The binder covers a mostly helical surface of the CheA signal transduction histidine kinase, where a tryptophan and several leucines lie among acidic side chains, next to a loop.

Target sequence: MPNDRKNWLQRFPEFLTEAETLLAKSEECLSHLQLINNDKDAIDCMLSSLLKLANKANALALEAVSEFSLHIHGLLSHAQNHMELHDQALEALKDCFTLMAWQLELVDPATGQLGLDNSEQTSLIEAFALQVGQNPCEILTAAPPLSLLTYSQKQA

Starting minibinder, 88 residues: NRGLQRFLERILLPPIRIYERPLRFFRRILKRVVREKLELERRGELSPELEEEFNEEIRFLLRIATAVAREKSYPEIALERVRRAFGN

All structures here are computed, and every statement about binding is a prediction drawn from a modelled interface, not a measurement. Mutations are in the binder, and each variant is built on and compared with the current lead, initially the starting design.

R27H+K37Y is predicted to bind far more weakly. In the lead's first helix, R27 lies against target W102 and forms a salt bridge with target E105, while K37 hydrogen-bonds to the backbone of target G115. The variant cannot be placed reliably on the target, and neither mutation can be blamed alone.

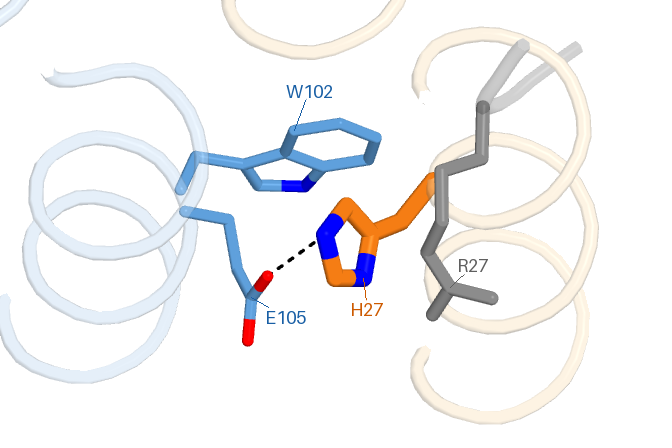
R27H is shown with the old side chain in gray, the new one in orange, and target W102 and E105 in blue. In every panel, a dashed line is a polar contact in that particular model; the text counts only contacts that most of the models share.

L62F comes out far behind in the prediction. L62, in the second helix, nestles among target L99, W102 and E120. No dependable binding mode emerges with phenylalanine, suggesting that this hydrophobic site lacks room for a rigid ring.

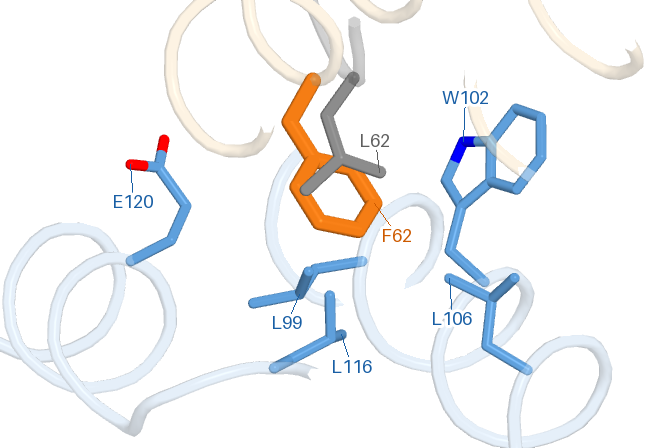
L62F is shown with target L99, W102, L106, L116 and E120.

K37S+P48Y+L62Y is a much poorer predicted binder. It replaces the lysine that reaches target G115, alters a second-helix proline with no stable target contact, and again puts a ring at position 62. The modelled complex is too uncertain to reveal new contacts.

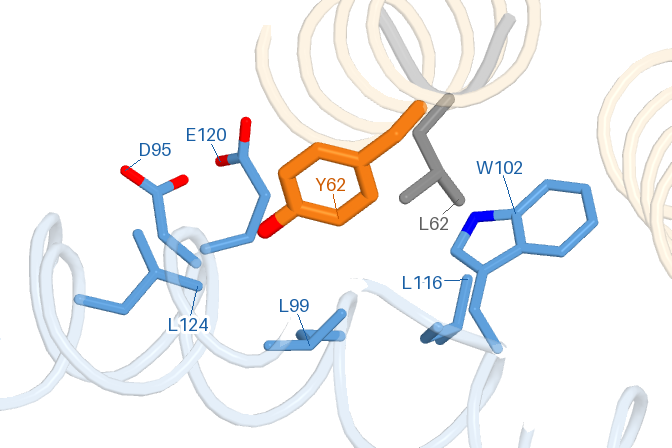
L62Y is shown amid target D95, L99, W102, L116, E120 and L124.

T66I is predicted to bind far more tightly and becomes the current lead. The second-helix threonine only grazes target T98 and W102, whereas isoleucine rests against target D95 and L124. Binder A69 also gains contact with target T98, although L30 loses target L106. Exchanging a hydroxyl for more hydrocarbon probably seats this helix better.

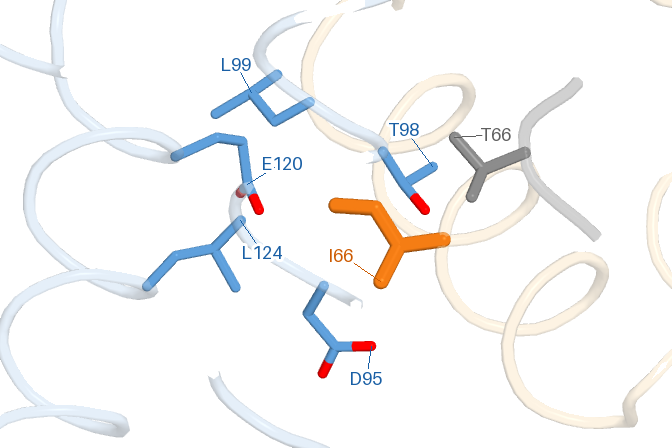
T66I is shown near target D95, T98 and L124, with the old binder superimposed on the new pose.

With L38R, the prediction falls far behind. The first-helix leucine lies over target loop residues Q113 and G115. Arginine instead pairs with target D108 and hydrogen-bonds to the target backbone at L106 and L114, while binder L62 loses target L116. The new polar bonds may not repay the cost of stripping water from arginine and giving up the leucine's fit.

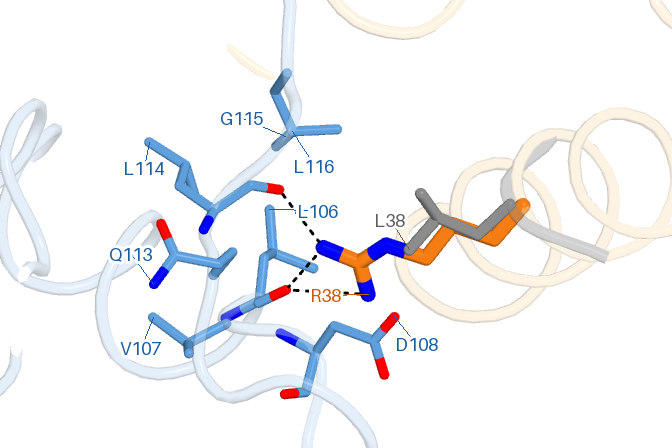
L38R is shown with target L106, D108 and Q113 through L116.

R63N+I66K is predicted to bind much more weakly. In the second helix, R63 forms a salt bridge with target E120, which the shorter, neutral asparagine scarcely reaches. K66 stays against target D95 but gives up target L124. Either the lost ion pair or the lost hydrophobic contact could be responsible.

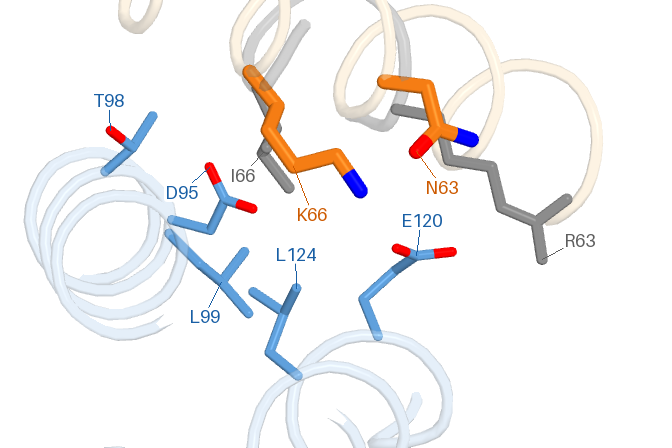
R63N and I66K are shown with target D95, T98, L99, E120 and L124.

A65V+Y74R comes out ahead in the prediction, and both second-helix mutations are carried forward. Valine, like alanine, touches target W102 but offers more nonpolar surface. R74 forms a salt bridge with target E91, where tyrosine has no lasting contact. Farther along, binder I77 and E80 meet target Q34 and L35, respectively. This longer footprint may outweigh losses such as the contact of I66 with target L124, though the two mutations' contributions cannot be separated.

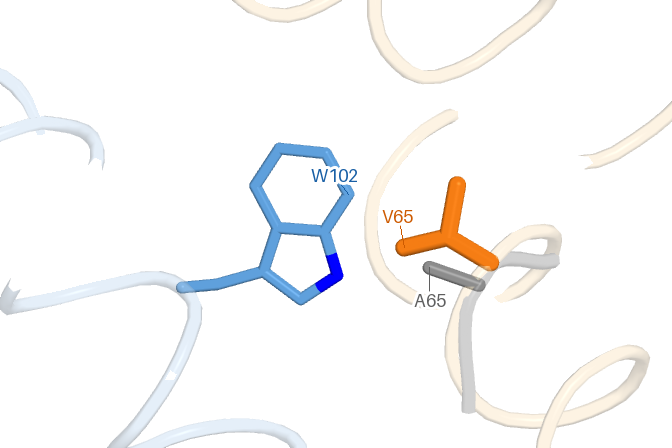
A65V is shown beside target W102.

A69V gives a far poorer predicted binder. Valine presses against target T98, which alanine only brushes in the current lead, but binder I77, E80 and R81 lose contacts with target Q34 and L35. The added bulk plausibly props the far end of the second helix away from the target.

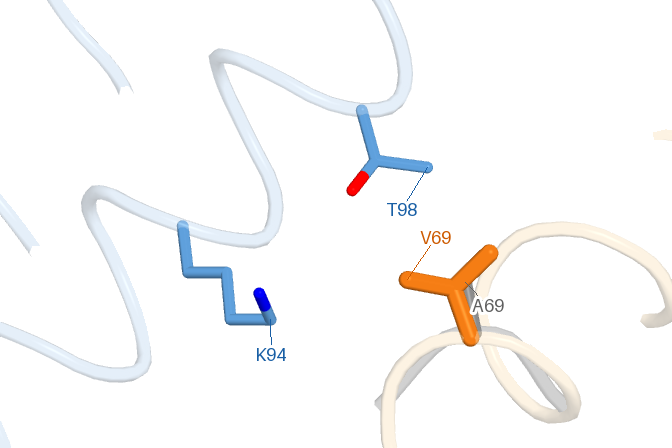
A69V is shown with target K94 and T98.

R63M+S73T comes out behind in the prediction. Uncharged methionine cannot keep the salt bridge to target E120, and position 73, on the same helix, remains at the fringe near target K94. Binder R70 also loses contact with target E91. Both variants that replace R63 fare worse, which suggests a role for its charge without isolating it.

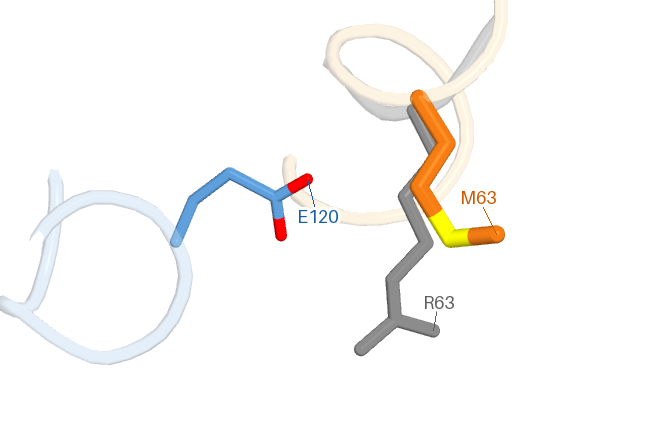
R63M is shown beside target E120.

I66V leaves predicted binding essentially unchanged, so the lead keeps isoleucine. Valine retains contact with target D95 but not with target L99, which isoleucine touches in this lead. A smaller branched, nonpolar side chain apparently suffices.

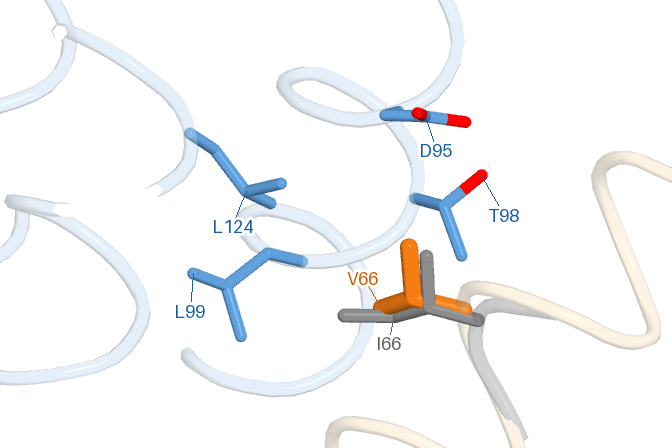
I66V is shown with target D95, T98, L99 and L124.

P22I+E41Q+I66V is a better predicted binder and becomes the current lead. In the first helix, position 22 has no persistent target contact before or after, and Q41 drops the glutamate's faint contact with target Q113. V66 again keeps target D95. Elsewhere, binder R59 settles against target E120 and R70 gains a salt bridge with target E91. Since I66V alone is neutral, the gain probably involves P22I or E41Q, but their contacts do not explain how.

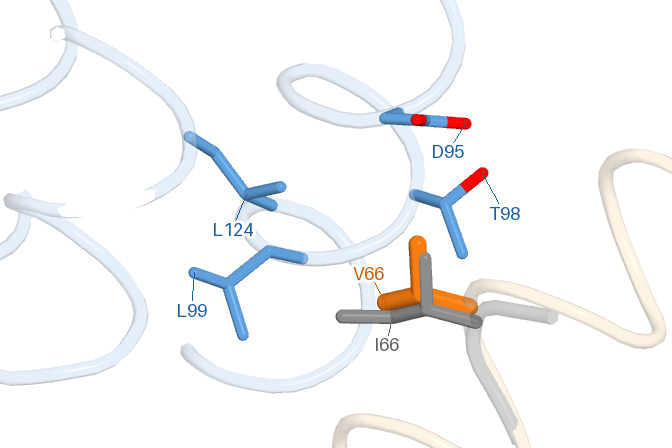
The I66V mutation of this variant is shown with target D95, T98, L99 and L124.

L30F+V65K is predicted to bind far more weakly. On the first helix, F30 touches target W102 and L106 just as leucine does, while K65 lies against target T98 and W102. Binder K31 loses its salt bridge with target E105, and L62 loses target L116. Extra bulk and a charge beside the tryptophan may disturb the fit of both helices.

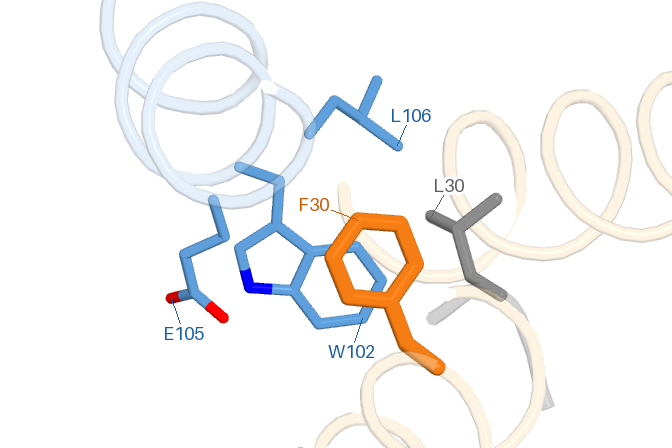
L30F is shown with target W102, E105 and L106.

K37Y on its own falls behind in the prediction. Tyrosine lies against target G115 without making the lysine's backbone hydrogen bond, and the distant salt bridges from binder R70 and R74 to target E91 disappear. Simple contact seems a poor substitute for a flexible, well-placed donor.

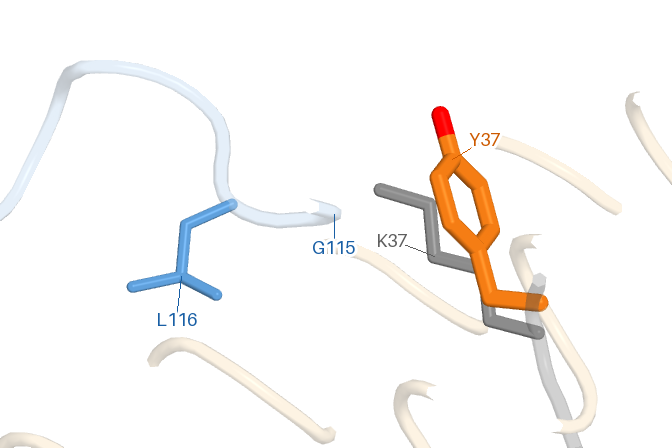
K37Y is shown with target G115 and L116.

L62Y+V65L+R81Y is a much poorer predicted binder. Y62 keeps target L99, W102 and E120 but loses target L116, and L65 remains on the tryptophan. Y81 gives up both the arginine's hydrogen bond to the backbone of target Q34 and its contact with target L35. Crowding at the center and release of the second helix's end may both contribute.

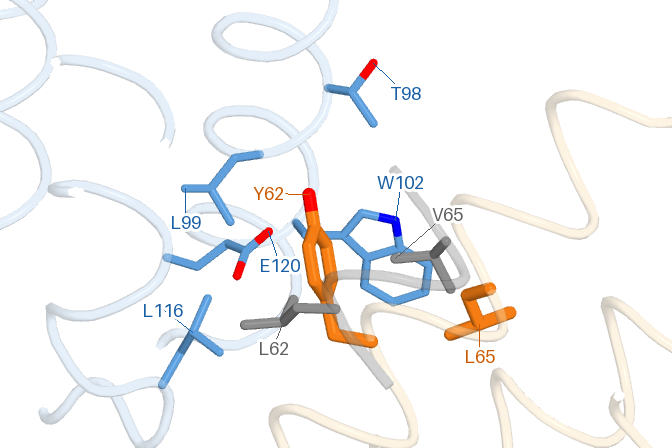
L62Y and V65L are shown with target T98, L99, W102, L116 and E120.

For R27W+K31F, predicted binding is far weaker. Both aromatic side chains reach target L106, but both salt bridges to target E105 are gone, and binder R59 and R63 no longer lie against target E120. This acidic edge appears to need complementary charge more than added hydrophobic surface.

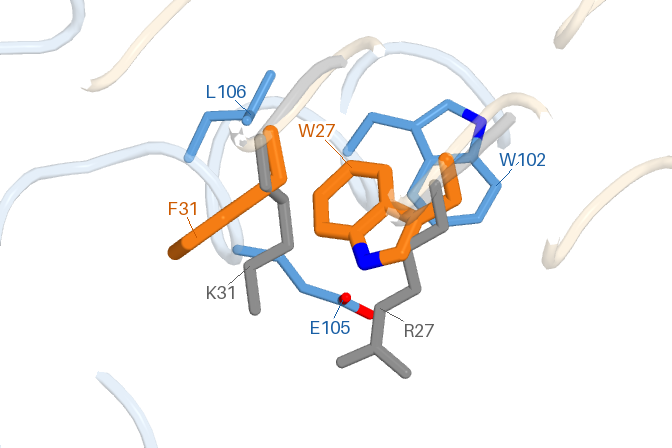
R27W and K31F are shown with target W102, E105 and L106.

K37M is predicted to bind more weakly. Methionine resembles lysine in reach and still touches target G115, but its side chain cannot donate a hydrogen bond. Binder Q41 gains a hydrogen bond to target Q113, while R70 loses its salt bridge with target E91. As with tyrosine, the missing amino group is a likely cause.

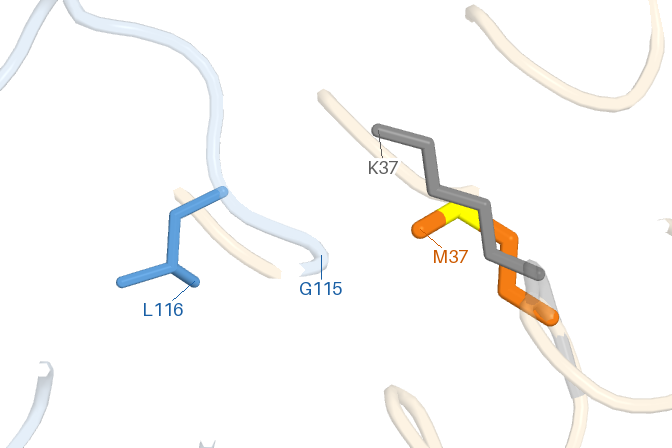
K37M is shown with target G115 and L116.

The best design overall is the lead produced by P22I+E41Q+I66V. It differs from the starting design by P22I+E41Q+A65V+T66V+Y74R and is predicted to bind far more tightly than that design, with a confidently modelled interface.

Final sequence: NRGLQRFLERILLPPIRIYERILRFFRRILKRVVREKLELQRRGELSPELEEEFNEEIRFLLRIVVAVAREKSRPEIALERVRRAFGN

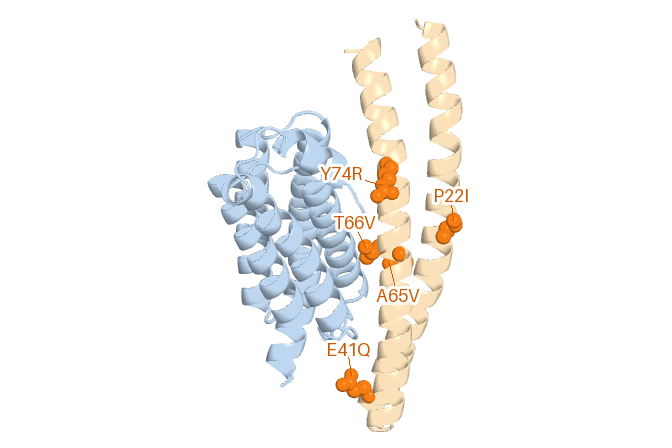
The whole final complex is shown with the target in pale blue, the binder in pale orange, and side chains that differ from the start as orange spheres.

Against this target, the predictions favor a compact aliphatic center: binder L30, V34, L62 and V65 over the patch formed by target L99, W102, L106 and L116. The clearest single gain comes from replacing threonine with isoleucine at binder position 66, where valine serves about as well. Alanine is favored over valine at position 69, and leucine over arginine at 38.

Around this center, the predictions favor long, basic side chains: binder R27 and K31 for target E105, R59 and R63 for target D117 and E120, and R70 and R74 for the acidic patch of target E91 and D95. Binder K37 and R81 add hydrogen bonds to the target backbone at either end. Of these basic residues, only K37 is tested alone, so support for the others rests on combined mutations or modelled contacts. The predictions disfavor an aromatic ring at 62, extra bulk at 69 and loss of the lysine at 37, along with combinations that put lysine at 65 or 66 or remove the salt bridges to target E105 or E120.